# Reshaping a nanobody against a CinA family protein

The nanobody in this example covered a surface rich in lysine and arginine, made up of helices, neighbouring loops and the exposed edge of a β-strand. The surface belonged to a CinA family protein from Pseudomonadota. Nothing was measured experimentally; all structures and binding effects were computational predictions.

Target sequence: MLKKNKIKVAVAESCTGGLISYNLTKISGASKYFMTGIVSYSNKSKIELLKVRQRTLTKYGSVSPETCKEMCKNLLKITKSNIAISVTGVAGPDGGTKKKPIGLVYIGICSKKNLEIIKFNFNKKDSIIKKKLFPHISRGID

Starting nanobody: QVQLQESGGGLVQAGGSLRLSCAASGSDVSIYEMGWYRQAPGKQREFVAISDPEISGYAGSVKGRFTISRDNAKNTVYLQMNSLEPEDTAVYYCNVDTGTEDYWGQGTQVTVSA

Folding the sequences together gives this model.
Amino acid sequence: MLKKNKIKVAVAESCTGGLISYNLTKISGASKYFMTGIVSYSNKSKIELLKVRQRTLTKYGSVSPETCKEMCKNLLKITKSNIAISVTGVAGPDGGTKKKPIGLVYIGICSKKNLEIIKFNFNKKDSIIKKKLFPHISRGID
Amino acid sequence: QVQLQESGGGLVQAGGSLRLSCAASGSDVSIYEMGWYRQAPGKQREFVAISDPEISGYAGSVKGRFTISRDNAKNTVYLQMNSLEPEDTAVYYCNVDTGTEDYWGQGTQVTVSA
């Protein structure tokens, strides 16, 4: 699907540390669709590289649908890709709270026409991003 | 300075539809990000949909069933909710983000019965 339509994909990661980019690039022919992977682990990098507003980070935190939305919307514009994917979450072992526990992850999928924000709560499944993400990518291309 | 008034909530059977409206007054909101959030009893508020001049976006749980739209002449944003499920039961809130201020409506109750 990605190869046939000359679709270009960019990824902005945080808690996944490059895992999404790795899985996309290990497919044969990845250079035809994969443009950019950015790991924006700090709030400063989200602001400077991805143009996330300081107000959004202050008000909603780095792990929120609002921050996730800005990460992928802005990445789409910055890279001029057809699809931008963003991931932000609480990976642990530190950093969890009752409102934002360890294992909370937001994934954004953005094109010019559509944006989707998907909430996950991981307790025991480190491969769930692969199972959930790839069907949404295929659907977004169509 | 912006005031938001939601309407259109109510009780509906599963599989049914509702259309929520959010009328803004006090300022023209056509250039701002507007959105819908919801809060079920005992849960945190969660994102449902957003609209800004460039894009509409949805939570994965409502994509394909809900549609956000605007009528800028009426300074109003809508949420068309189709194929409603009991899990959609919540108070729905309208939001305007001006970049410097957030404005929220009072909320409208949506109840979906089995």

Residues are numbered sequentially along each chain, without an antibody numbering scheme.

In the starting model, the backbone of binder residues S56, Y58 and G60 hydrogen-bonded to the target strand at L115 and I117, while binder F47 rested against target P65 and I117. Acidic side chains met the surrounding positive charges. Binder E33, D52 and E54 paired with target K69, K73 and K77, respectively, and D97 and D102 in the binder's CDR3 engaged the patch formed by target R53, R55 and K59.

Each design was made from, and compared with, the best one so far, called the incumbent.

## T100L

Carrying T100L, the binder formed a predicted interaction far weaker than that of the starting design. T100, in CDR3, had only grazed target R55, yet the leucine variant could not be placed on the target with confidence. So slight a contact did not explain the loss, and the change was dropped.

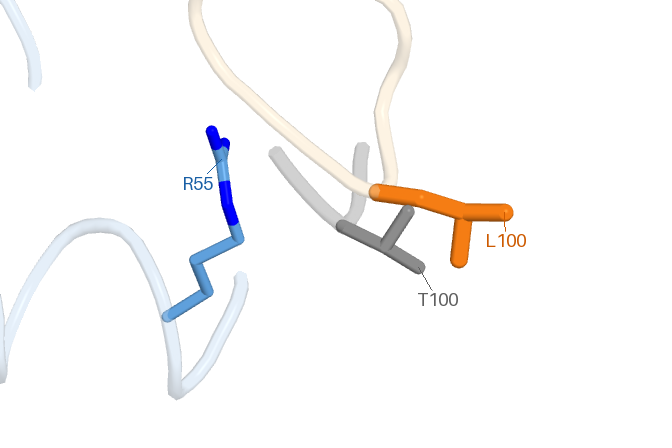
T100L beside target R55, with the old side chain in gray, the new one in orange and the target in blue. Dashes in these pictures mark polar contacts in a single prediction; the text follows the consensus of the predictions, so the two can differ.

## G57S+D97K

When G57S+D97K was made, predicted binding went down sharply. Binder D97 had formed salt bridges with target R53 and R55, whereas G57 had just brushed target L115. No reliable complex emerged. A lysine facing the arginines would be expected to repel them, but this design could not separate the effects of the two changes.

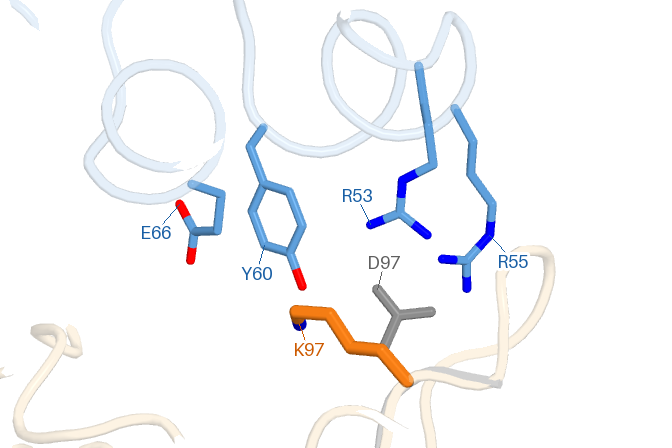
D97K laid onto the incumbent's pose, among target R53, R55, Y60 and E66.

## I55S+A59L

The I55S+A59L variant's predicted binding roughly paralleled the incumbent's. Binder I55, in CDR2, had lain against target K113, N114 and L115, of which the smaller serine retained only K113. Leucine at binder position 59, like alanine, hardly reached target I117.

Elsewhere, binder S56 gained a backbone hydrogen bond to target K113, while binder Q44 lost its hydrogen bond to target K99 and E54 its salt bridge to target K77. The gain may have offset the losses. The starting design remained the incumbent.

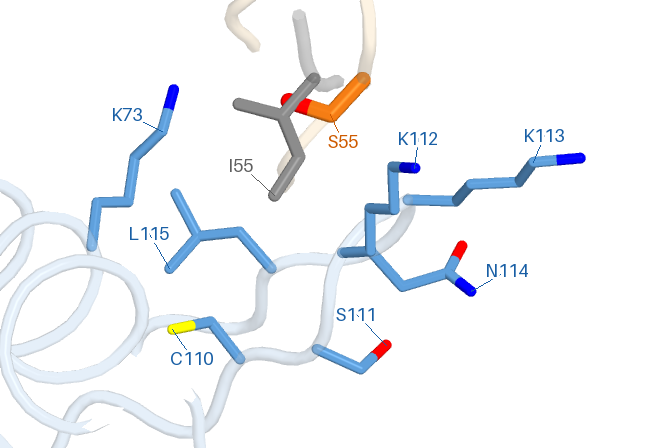
I55S near target K73 and the stretch from C110 to L115.

## G57S

With G57S alone, the modelled interaction was far weaker than the incumbent's, and no convincing pose was found. The serine was therefore damaging even without D97K. Although the glycine scarcely touched target L115, it lay within the CDR2 segment that paired with the target strand. A side chain there may have lacked room, or disfavoured a backbone shape that glycine adopts easily.

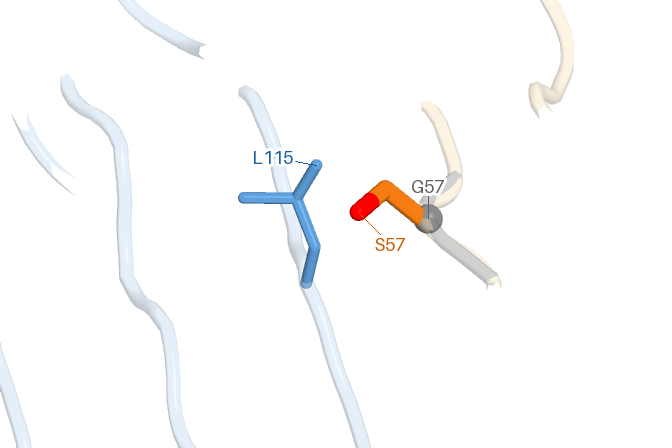
G57S overlaid on the incumbent's pose beside target L115.

## I55K

Making I55K sent predicted binding steeply down. The isoleucine's packing against target K113, N114 and L115 gave way to a complex too uncertain to interpret. Since serine had been tolerated here alongside A59L, lost packing seemed an incomplete explanation. More plausibly, the new positive charge was unwelcome near target K73 and K113.

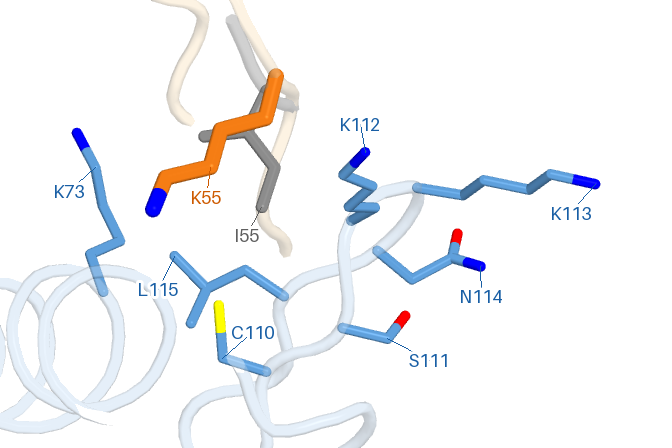
I55K laid onto the incumbent's pose, near target K73, K113, N114 and L115.

## G57F

The G57F variant underperformed the incumbent by a wide margin in predicted binding. A bulky ring replaced the glycine that had lightly touched target L115, and the binder had no dependable placement. With small, polar serine and large, hydrophobic phenylalanine faring alike, the likely difficulty was having a side chain at all.

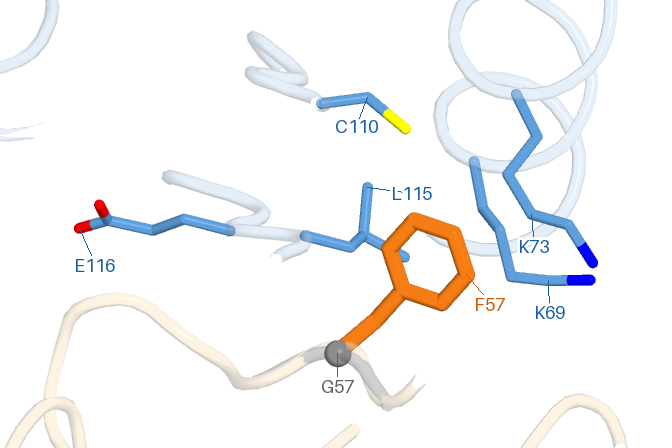
G57F superimposed on the incumbent's pose, with target K69, K73, C110, L115 and E116.

## S56R+G99N

Carrying S56R+G99N, the binder formed a stronger predicted interaction, and this design became the incumbent. In CDR2, R56 kept the backbone hydrogen bond that serine had made to target L115 and added one to K113. In CDR3, G99 had merely skimmed target R53 and R55, whereas N99 hydrogen-bonded to R53 and made a backbone hydrogen bond with R55.

An asparagine amide can accept hydrogen bonds from arginine, which suits this patch. Both positions gained contacts, however, so neither change could take sole credit.

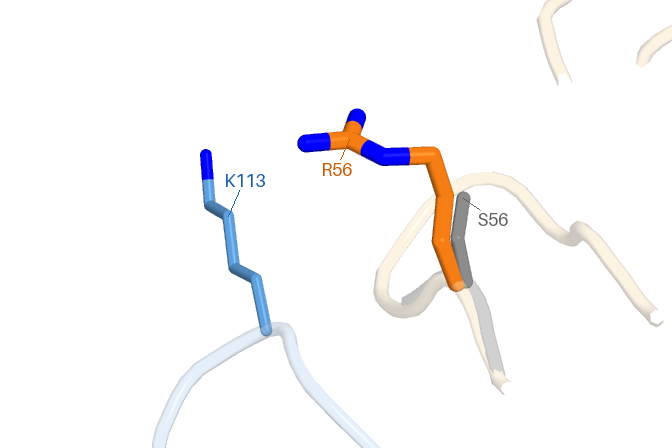
S56R beside target K113.

## D97N+D102H

When D97N+D102H was introduced into the new incumbent, computed binding fell greatly. Binder D97 had paired with target R53 and R55, while D102 had formed salt bridges with R55 and K59 and a hydrogen bond with Y60. The variant yielded no trustworthy pose. Asparagine and histidine can both hydrogen-bond, so the result suggested that this basic patch needed negative charge at one or both positions.

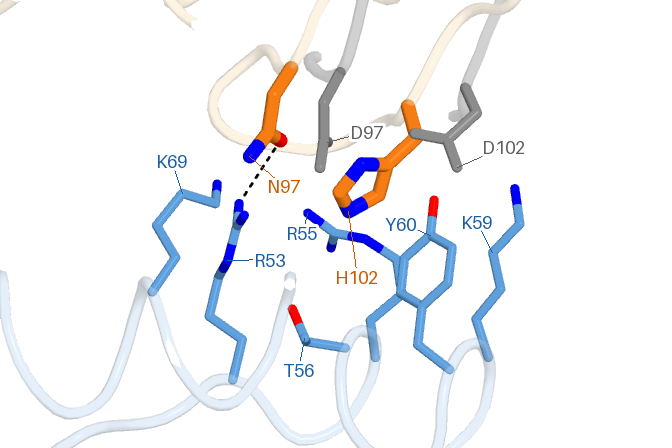
D97N+D102H with target R53, R55, T56, K59, Y60 and K69.

## E33K+E54M

The E33K+E54M variant's modelled binding fell far short of the incumbent's. E33, in CDR1, had packed against target K69 and formed a salt bridge with it, and E54, in CDR2, had paired with target K77. With one charge reversed and the other removed, the binder could not be positioned reliably. Poorer charge complementarity was a reasonable inference, though each change's share was unknown.

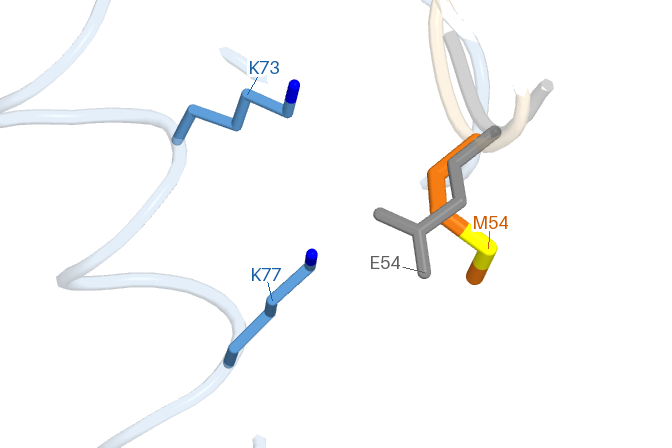
E54M laid onto the incumbent's pose beside target K73 and K77.

## R56M

With R56M, the binder's predicted interaction was weaker than the incumbent's. Methionine preserved the backbone hydrogen bonds to target K113 and L115, so the contacts did not account for the decline. The side chain evidently mattered to the prediction even where the backbone made the bonds, and arginine was retained.

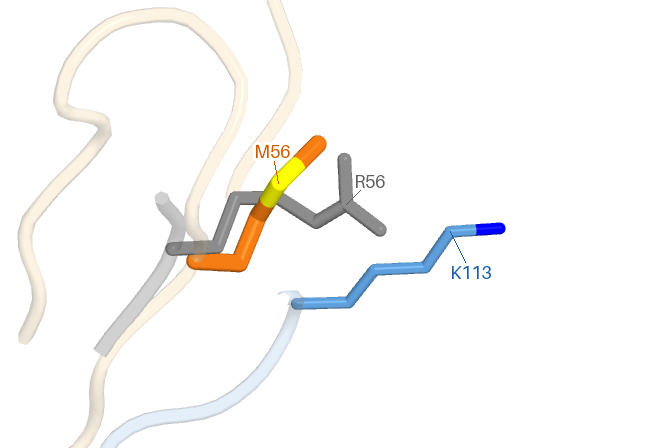
R56M next to target K113.

## G57T+D102R

Making G57T+D102R lowered predicted binding drastically and left no well-defined complex. Threonine put a branched side chain where glycine had brushed target L115. Arginine replaced the aspartate that had engaged target R55, K59 and Y60, presumably turning attraction into repulsion. Because other replacements of G57 had been very costly alone, the loss could not be assigned to D102R.

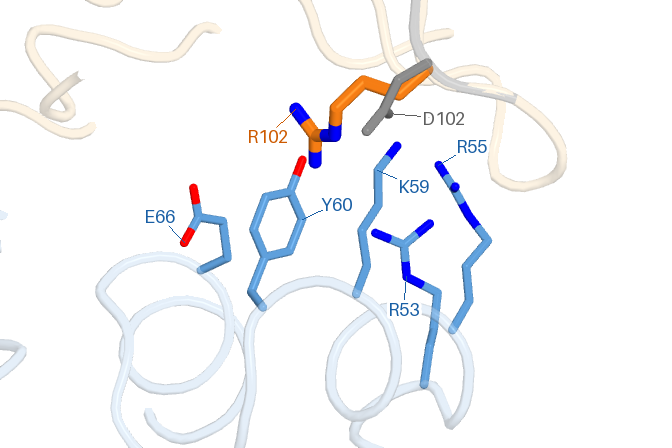
D102R overlaid on the incumbent's pose, among target R53, R55, K59, Y60 and E66.

## I55F+R56A

The I55F+R56A variant underperformed the incumbent in computed binding. Where binder I55 had contacted target K113, N114 and L115, phenylalanine lay against K73, L76, C110 and K113. Binder A56 kept the backbone hydrogen bond to target L115 but lost the one to K113. Replacing R56 had already been unfavourable with methionine, so the ring's own effect remained unresolved. Neither change was kept.

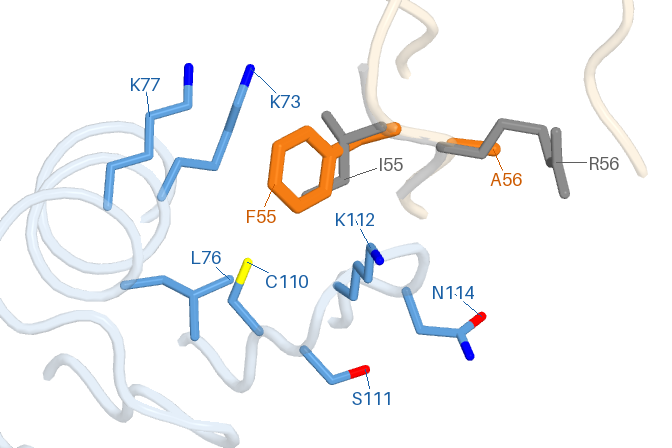
I55F+R56A near target K73, L76, K77, C110 and N114.

## Y58K+A59G

Carrying Y58K+A59G, the binder formed a predicted interaction much weaker than the incumbent's, with no credible pose. The backbone of binder Y58 had hydrogen-bonded to target L115 and I117, and A59 had sat at the fringe of I117. Lysine added positive charge near a basic surface, while glycine may have loosened the paired CDR2 segment. Either change, or both, could have been responsible.

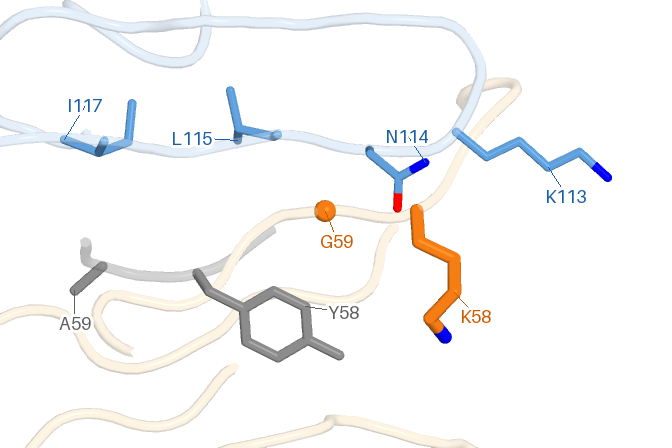
Y58K+A59G laid onto the incumbent's pose, alongside target K113, N114, L115 and I117.

## G57P+D97N

When G57P+D97N was made, computed binding dropped steeply and the binder's placement became uncertain. Rigid proline replaced the flexible glycine beside target L115 and probably distorted the strand pairing. Asparagine removed the charge with which binder D97 had engaged target R53 and R55. Since D97N again came with another change, its individual cost was unknown.

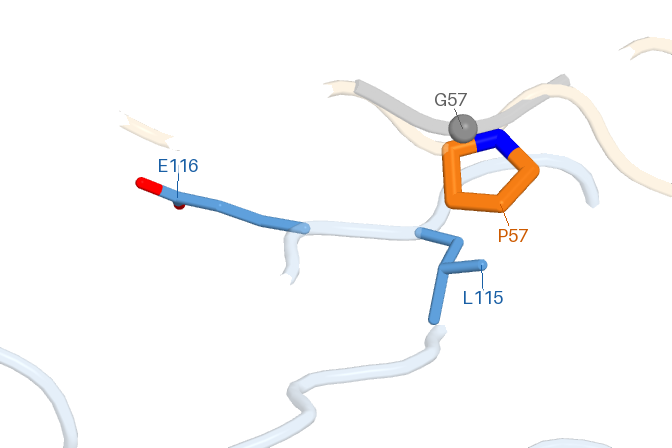
G57P superimposed on the incumbent's pose beside target L115 and E116.

## I55M

The I55M variant outperformed the incumbent in modelled binding and replaced it. Methionine retained the isoleucine's contact with target K113 but exchanged N114 and L115 for K73 and C110. Its flexible, unbranched chain probably fitted well between the cysteine and the hydrocarbon portions of the lysines. It offered a reach similar to that of the lysine tried earlier, without the positive charge.

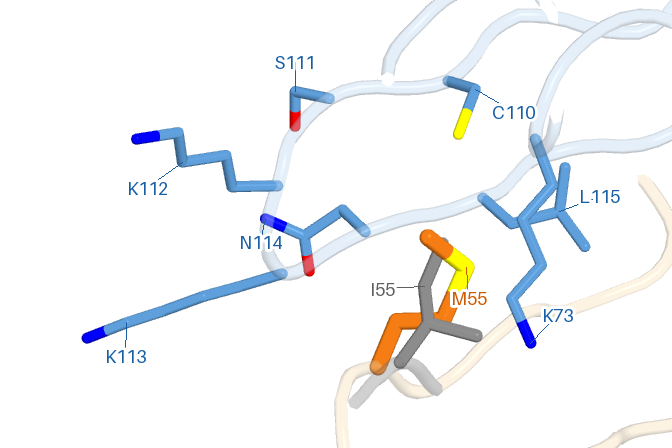
I55M with target K73 and the stretch from C110 to L115.

## I50V

Carrying I50V, the binder formed a stronger predicted interaction, and this design became the incumbent. I50, in CDR2, had pressed against target K69, whereas the shorter valine made only glancing contact with K69 and L115. Meanwhile, binder M55 gained packing against target N114 and L115. Trimming one side chain may thus have let a neighbour settle closer to the strand.

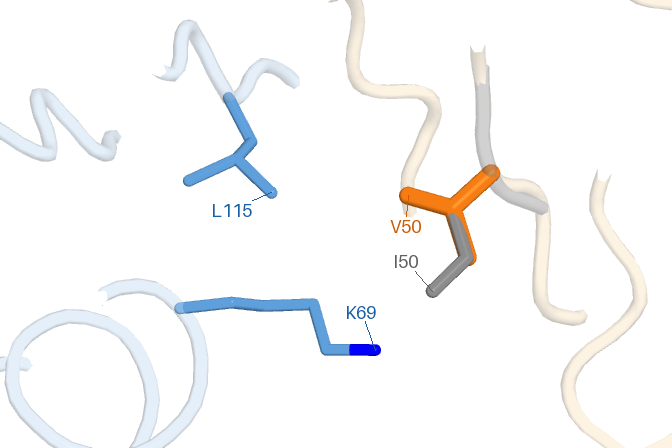
I50V beside target K69 and L115.

## D97E+T100Q

Making D97E+T100Q took predicted binding far below the incumbent's. Binder D97 had formed salt bridges with both target R53 and R55, whereas the longer glutamate kept only R53 and approached the like charge of target E70. Glutamine at binder position 100, like threonine, only grazed R55.

Binder N99 also lost its hydrogen bond to target R53, and M55 traded target N114 for C110. New contacts from binder T98 to target R55 and from D102 to target K59 apparently did not compensate. The placement of the negative charge may have mattered as well as its presence, but T100Q could also have contributed, given the earlier cost of T100L. Neither change was kept.

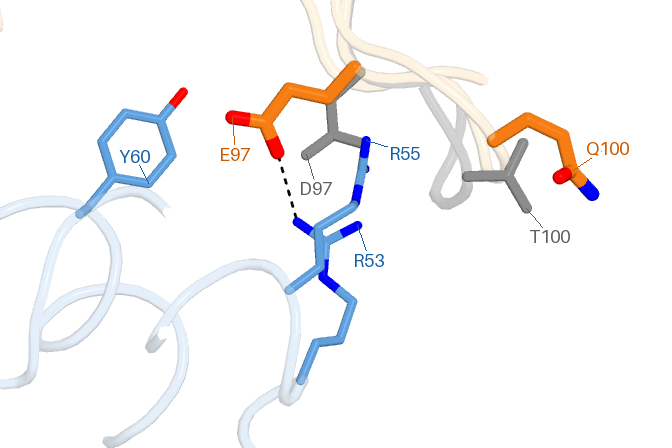
D97E+T100Q near target R53, R55 and Y60.

## The design carrying I50V+I55M+S56R+G99N

The best design overall combined I50V+I55M+S56R+G99N. Its predicted binding was far better than that of the starting nanobody, and its interface was modelled with confidence.

Final nanobody: QVQLQESGGGLVQAGGSLRLSCAASGSDVSIYEMGWYRQAPGKQREFVAVSDPEMRGYAGSVKGRFTISRDNAKNTVYLQMNSLEPEDTAVYYCNVDTNTEDYWGQGTQVTVSA

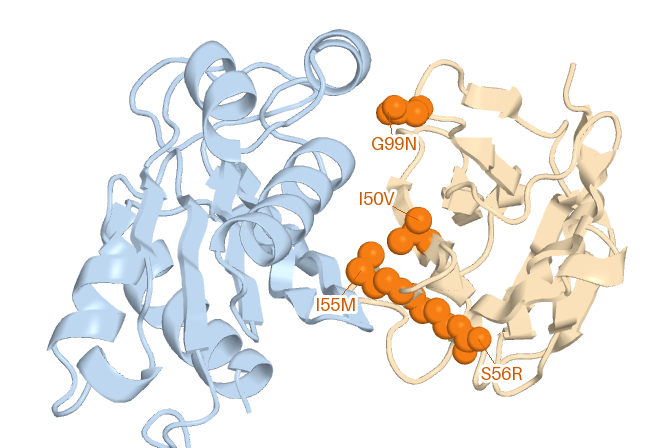
The whole final complex, with the target in pale blue, the binder in pale orange and the side chains that differ from the start as orange spheres.

## What this target wants from a binder

The predictions favoured a binder whose backbone at positions 56, 58 and 60 paired with target K113, L115 and I117. Around this segment they preferred glycine at 57, arginine at 56 and a flexible, uncharged methionine at 55, together with the smaller valine at 50. Framework residues Y37, Q44, F47 and K63 also contacted the target but were never varied.

They also favoured acidic side chains opposite the target's positive charges: binder E33 and D52 near target K69 and K73, and binder D97 and D102 against target R53, R55 and K59, with N99 supplying hydrogen bonds nearby.

The predictions argued against any replacement of binder G57, lysine at 55 and leucine at 100. Designs that removed or reversed the acidic charges, lengthened D97 or altered Y58 also fared poorly, although those changes were tested only in pairs. A light contact, as at G57 and T100, was no assurance that a position was free to change.